# Side-chain preferences of a minibinder against an actinomycete polyketide cyclase

The starting design was a 93-residue helical minibinder, modelled with its second helix lying against a polyketide cyclase from Actinomycetes. All structures and binding effects described here were predicted by computation, and none was measured.

Target sequence: MPTVEQSVEIALPPKDVWEYIAVAENWPNWENSMVECTQITDGPMGVGSRWHGVSRILGKRLEWTSEFTEYDPPRSSKSTSVESPVSFSQTTTCEEVGDGTRVTYRLDSESGLGGVFGKMADPIVTKAFSRTVRVSLENLADILVHAE

Starting binder sequence: GKSPKEYFAQYLIVGLKLYIKENGSLDEFDIDDDDDVEELMMIAFAYANDPDGDPELKAEIDEEKRDDVNAAIDENGDDPDFIEEMREVIKKL

Predicted starting complex, target first:
Amino acid sequence: MPTVEQSVEIALPPKDVWEYIAVAENWPNWENSMVECTQITDGPMGVGSRWHGVSRILGKRLEWTSEFTEYDPPRSSKSTSVESPVSFSQTTTCEEVGDGTRVTYRLDSESGLGGVFGKMADPIVTKAFSRTVRVSLENLADILVHAE
Amino acid sequence: GKSPKEYFAQYLIVGLKLYIKENGSLDEFDIDDDDDVEELMMIAFAYANDPDGDPELKAEIDEEKRDDVNAAIDENGDDPDFIEEMREVIKKL
């Protein structure tokens, strides 16, 4: 199972970082692959909340439904695909480092990627996901500290 | 022989032609944006390595150089000079 995991350090405490990333309307602003995302379930973000979204990777459109299976603000969350052409789990952690936060974004996806990318080899697709995660974390850091 | 960067330029051309054949155009990308050029390099590499791609286009690349091309992307993919070289290749499509 391919795993992509990267981190960025942001000069804000975990509570402040989490306040931005916990607002779903903000997700397309920084998560580089995400075209749109909408909550399916009623109620606040948390364990059991479900989300429907569209992401674009390597020019391919992926329509997915996910559910938070872990939610422990301001430290961590995990969401897992409920219905998706590619099965995945996404984990976010915020660790306090000095006066700032190390944000780690982890994506685990099924081998073969559900055939969405045809017969492309997993290392090529993994490299594309790794780039997407890196750019997303750079976007997040730029937004939160207004670095330019 | 060709350098790893020269083999990648060939993969870039072929991969983007394969992408355009399947997807119509590159119109959604701004090649003056370095981030879009980086994305196009990844797209090209993925499409050039799709075994189901058009065999006439794929015949233009040297598949034995795939590892060298991958290494060139790993070493140079976010280097501004490499991005500029590849932007010029894309402009000539």

On binder helix 2, M42, I43, F45 and A46 covered a largely nonpolar patch formed by the target's L58, M120, I124, K127 and A128. Around it, binder E22, E28, E38, D52 and D74 formed salt bridges with target K60, R56, R134, K119 and K127, respectively. Each variant was made from, and compared with, the best design so far, termed the parent sequence.

## The central patch and its charged rim

Y19Q with I43V reduced predicted binding. Binder Y19 had rested on target G59 from helix 1, and I43 on target L58, but the variant could not be placed reliably. Both side chains became smaller, so lost packing was a plausible cause.

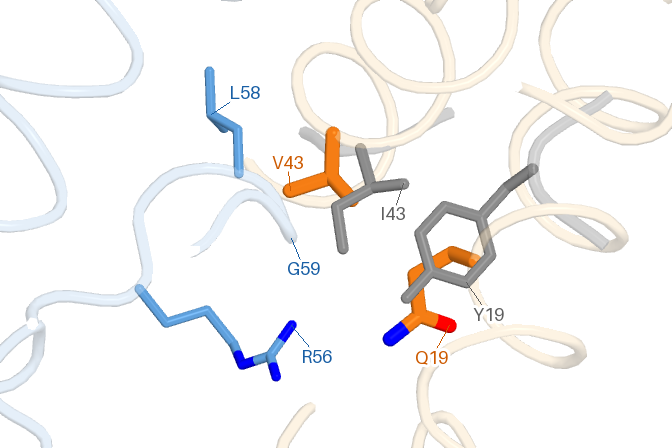
Y19Q and I43V near target R56, L58 and G59, with old side chains in gray, new ones in orange and target residues in blue. Throughout, dashed lines are the polar contacts of just the one model drawn; the text counts only contacts that most of the models share.

I73F, on helix 4, left predicted binding essentially unchanged. Phenylalanine lay against target K127 as isoleucine had, and the substitution was not kept.

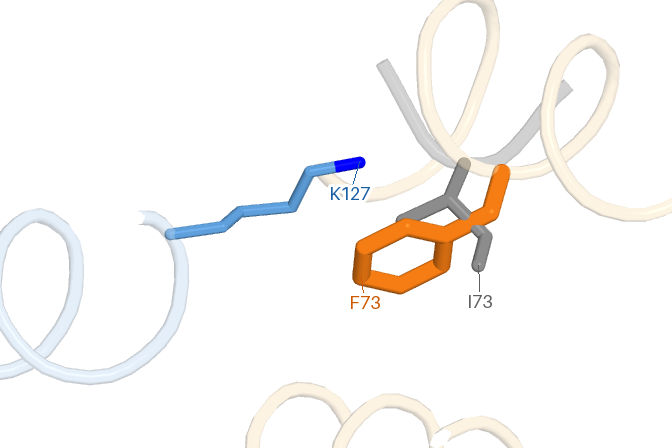
I73F beside target K127.

With A46K, predicted affinity fell sharply. Alanine had sat against target L58 and M120, and no dependable binding mode emerged with lysine. A long, charged side chain was probably hard to accommodate there.

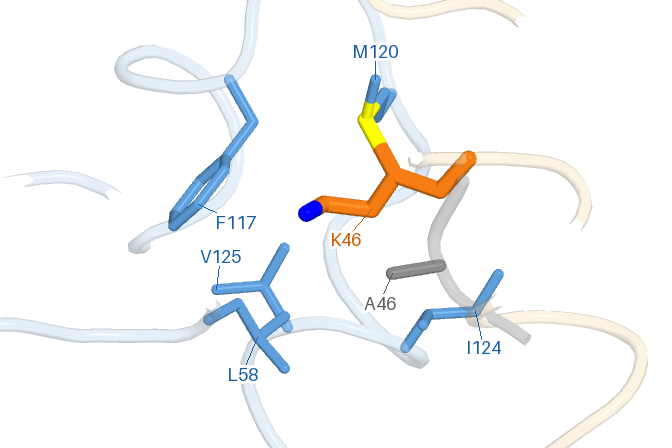
A46K among target L58, F117, M120, I124 and V125.

The E28D and E39A variant underperformed in silico. Binder E28 had reached from a loop to pair with target R56, whereas E39 only grazed target R131. The shorter aspartate may have missed its partner, but the variant's placement was too uncertain to tell.

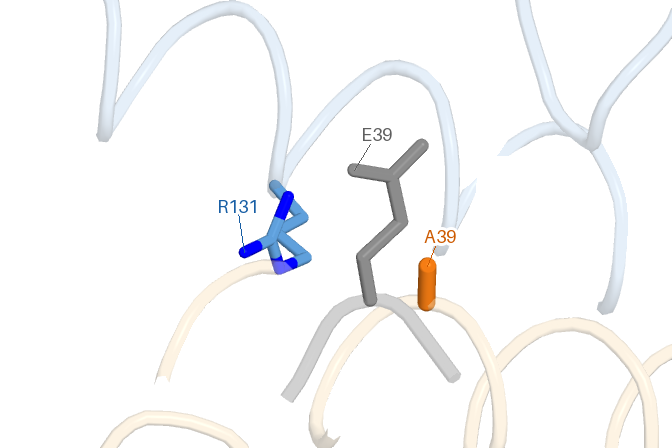
E39A near target R131, with the variant superimposed on the parent's pose.

E38K with D52Y made the binder less likely to bind, by the model. The original acids had paired with target R134 and K119, and the variant had no well-defined pose. Removing both while adding a lysine presumably suited this basic surface poorly.

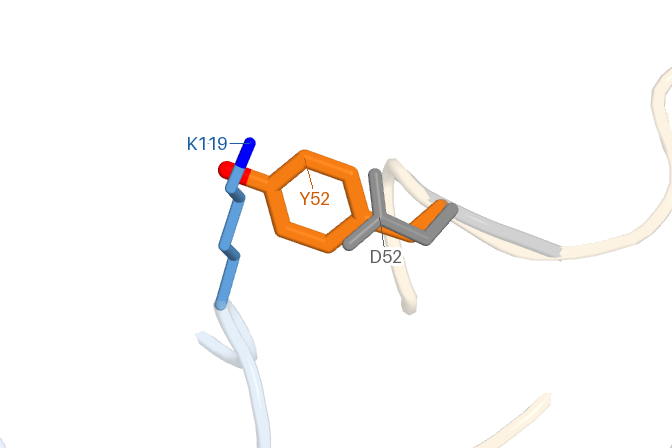
D52Y near target K119, with the variant superimposed on the parent's pose.

Combining D35E, N49L and I73F improved predicted binding, and this variant became the parent sequence. The binder shifted on the target. Where D35 had hydrogen-bonded to target R131 through its backbone, the longer E35 formed salt bridges with R131 and R134. Binder position 49 moved from target I124 to K119, and position 73 from target K127 to I124. Binder D36 and E39 also paired with R131, while E22 and E38 lost their salt bridges and A46 left target M120. The acidic cluster around R131 may have helped, although no single substitution could be credited.

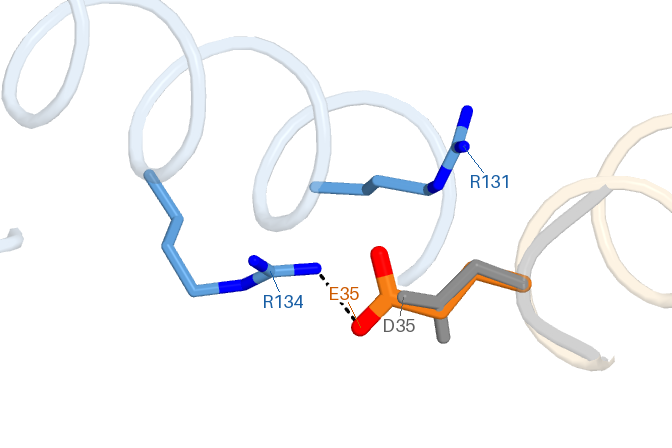
D35E with target R131 and R134, the earlier binder superimposed on the new pose.

## Helix 4 and the target's K119–K127 segment

Predicted affinity rose with D74L, which was carried forward. In the shifted pose, aspartate had merely brushed target P123, whereas leucine packed against both P123 and I124. A nonpolar side chain apparently matched this hydrophobic stretch of helix better than a carboxylate, which is costly to remove from water.

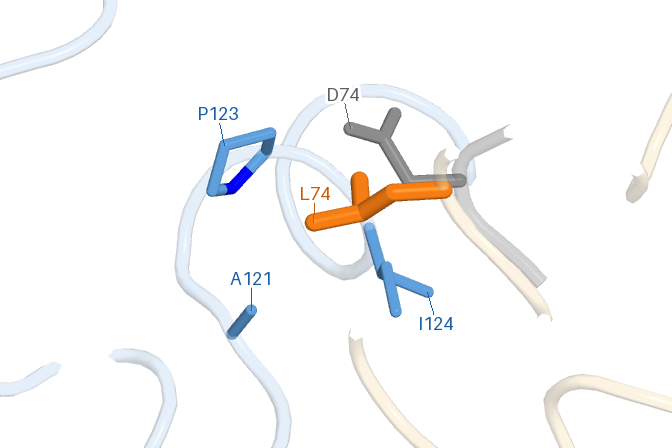
D74L beside target A121, P123 and I124.

Y19G, E39I and N70W together greatly reduced predicted binding. In the parent sequence, Y19 hydrogen-bonded to target R56, E39 paired with target R131, and N70 bonded to the target backbone at K119 and A121. With all these polar groups replaced, the model found no convincing pose, and the loss could not be apportioned.

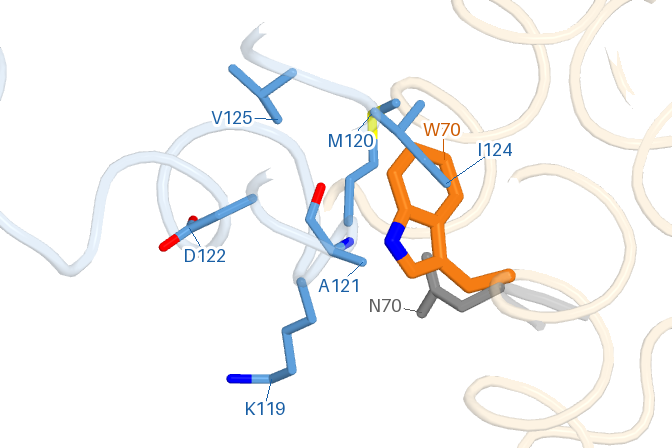
N70W near target K119, M120, A121, D122, I124 and V125, with the variant superimposed on the parent's pose.

L74Y underperformed the parent sequence in silico. Tyrosine kept the contact with target P123 but lost I124, suggesting that branched leucine fitted this surface better than a flat ring.

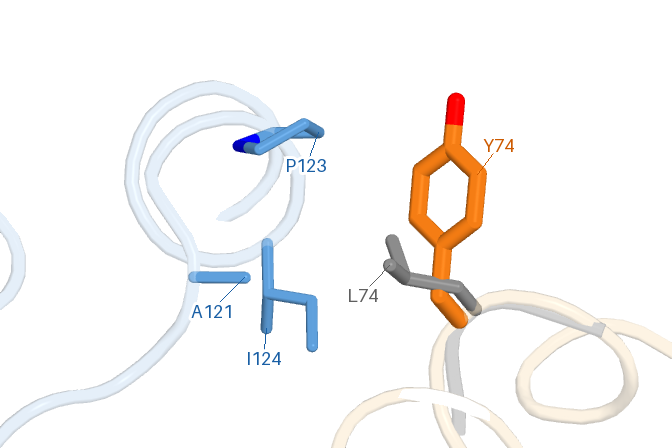
L74Y beside target A121, P123 and I124.

When L74Y was paired with D50S, predicted affinity also fell. Y74 again packed only on target P123, and binder loop position 50 exchanged a salt bridge with target K60 for a hydrogen bond to the backbone of target V116. Binder E22 regained K60, but M42, F45 and N70 lost their respective contacts with target L58, M120 and K119.

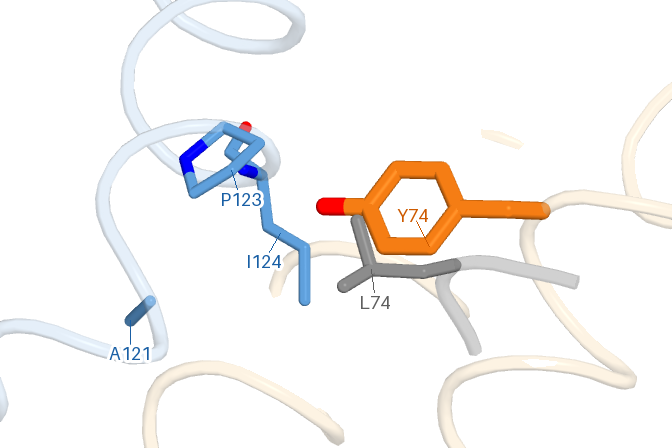
L74Y in the variant also carrying D50S, with target A121, P123 and I124.

The N70Y and D78Y variant was far less likely to bind, by the model. Y70 packed on target M120 and kept the hydrogen bond to A121, but not that to K119. Y78 settled against target K127, which aspartate had scarcely reached. Meanwhile, binder F45 lost target M120 and binder L74 lost target P123, so the added rings may have displaced existing packing.

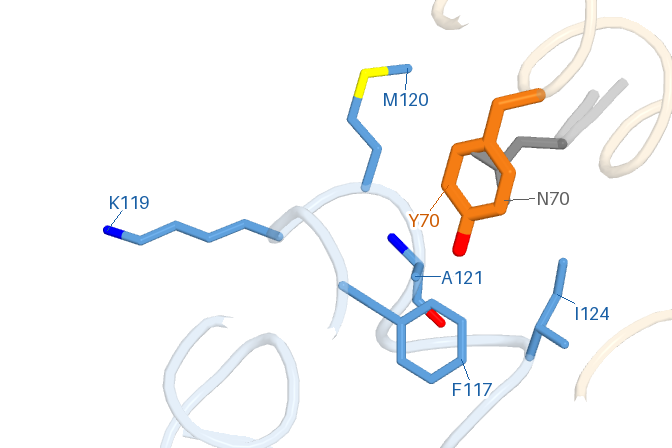
N70Y among target F117, K119, M120, A121 and I124.

R66D with N70Q outperformed the parent sequence in silico and replaced it. Binder R66 had lain against the like-charged target K119, and aspartate turned that contact into a salt bridge. Glutamine preserved the amide hydrogen bonds to the target backbone at K119 and A121 while packing on M120 and I124, and binder F73 gained contact with target K127. Both substitutions made chemical sense, but their contributions were not separated.

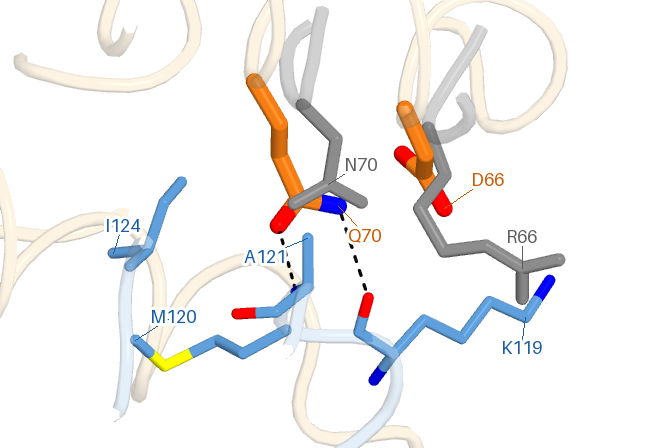
R66D and N70Q with target K119, M120, A121 and I124.

## The face of helix 2

Predicted binding was reduced by the combination of M42W, Y47H and L49E. Tryptophan reached target R131 but gave up methionine's contact with target L58. Histidine bonded to the backbone of L58, replacing tyrosine's hydrogen bond to target G59 and its packing on G59 and K60. Glutamate only skimmed the target loop where leucine had packed on K119 and M120. New contacts from binder Y19 and N23 to G59 apparently did not compensate.

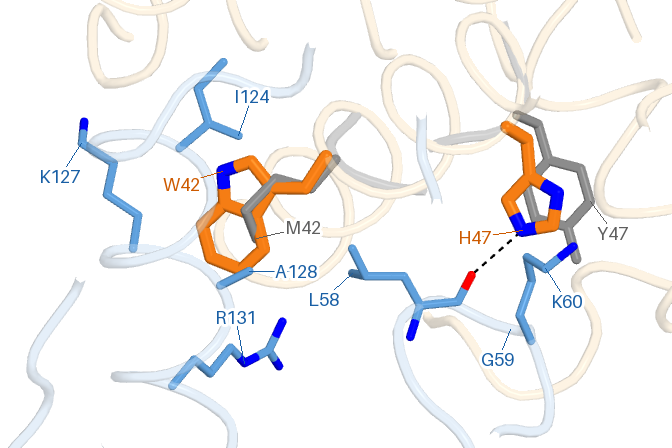
M42W and Y47H with target L58, G59, K60, I124, K127, A128 and R131.

A variant carrying M42Y, A46N and D66A underperformed in silico. Y42 likewise traded target L58 for R131. N46 added a hydrogen bond to the L58 backbone and contacts with target F117 and M120, but target K119 lost both its salt bridge to binder position 66 and its hydrogen bond to binder Q70. Any of the substitutions could have been responsible.

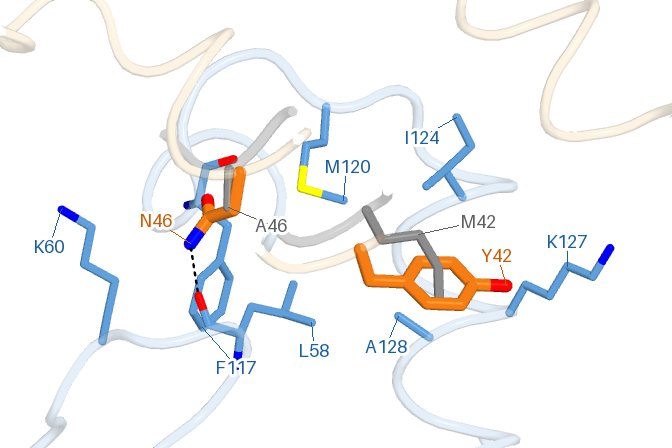
M42Y and A46N with target L58, K60, F117, M120, I124, K127 and A128.

A46E alone lowered predicted affinity. Glutamate left target L58, paired with target K60 and lay against F117 and M120, while binder Y47 lost its packing on K60. The cost of placing a charge among nonpolar residues may have outweighed the salt bridge.

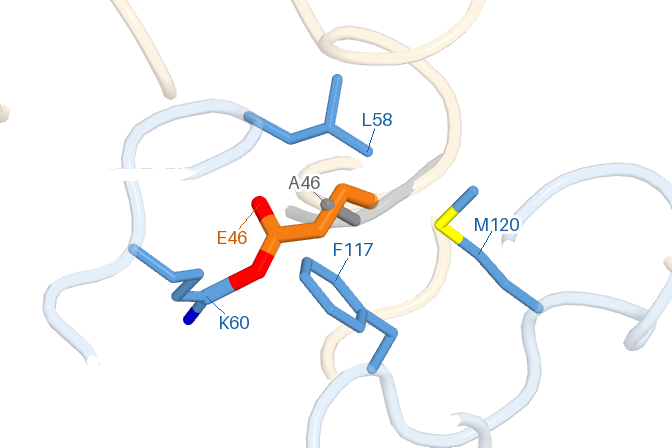
A46E among target L58, K60, F117 and M120.

With A46V, the binder was less likely to bind, by the model. Valine retained target L58 and added K60, F117 and M120, so the contacts alone did not explain the result. Taken with the lysine, asparagine and glutamate variants, it suggested that the site had little room beyond a methyl group.

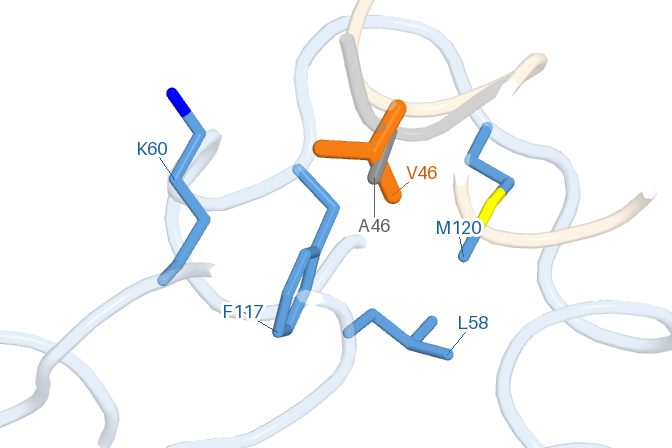
A46V among target L58, K60, F117 and M120.

E35D with M42Y caused a large fall in predicted affinity. D35 still paired with target R131 and R134 but lay near the like-charged target E138, and Y42 again lacked the contact with target L58. Binder E38 replaced E39 in packing on R131, F45 lost target M120, and D66 lost its salt bridge to target K119. Repulsion and disturbed packing may both have contributed.

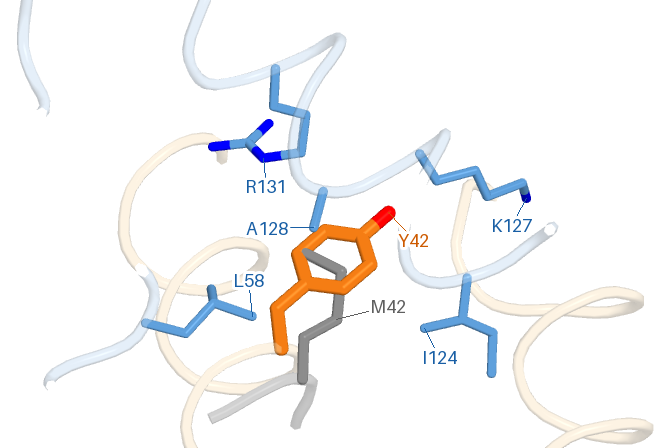
M42Y with target L58, I124, K127, A128 and R131.

## The interface as a whole

The best design carried D35E, N49L, R66D, N70Q, I73F and D74L, and it far outperformed the starting design in silico.

Its sequence was: GKSPKEYFAQYLIVGLKLYIKENGSLDEFDIDDDEDVEELMMIAFAYALDPDGDPELKAEIDEEKDDDVQAAFLENGDDPDFIEEMREVIKKL

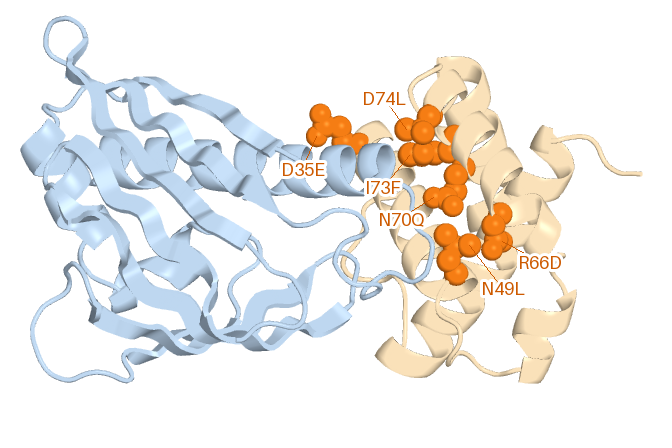
The final complex, with the target in pale blue, the binder in pale orange and side chains that differ from the start as orange spheres.

The predictions favored a nonpolar centre, with binder M42, I43, F45, A46 and L49 covering target L58, M120, I124 and A128, and binder F73 and L74 extending over target P123, I124 and K127. Single substitutions gave the clearest support to alanine at position 46 and leucine at 74. Combined substitutions pointed, less certainly, to flexible methionine at 42, tyrosine at 47 and glutamine at 70, whose amide could bond to the target's loop backbone.

At the rim, the predictions favored acids facing the target's basic residues: binder E35, D36 and E39 at the R131 and R134 pair, E28 at R56, D50 at K60 and D66 at K119. They argued against removing such acids, enlarging position 46, or placing aromatic rings at 42, 70 or 74, even where the larger side chain made new contacts.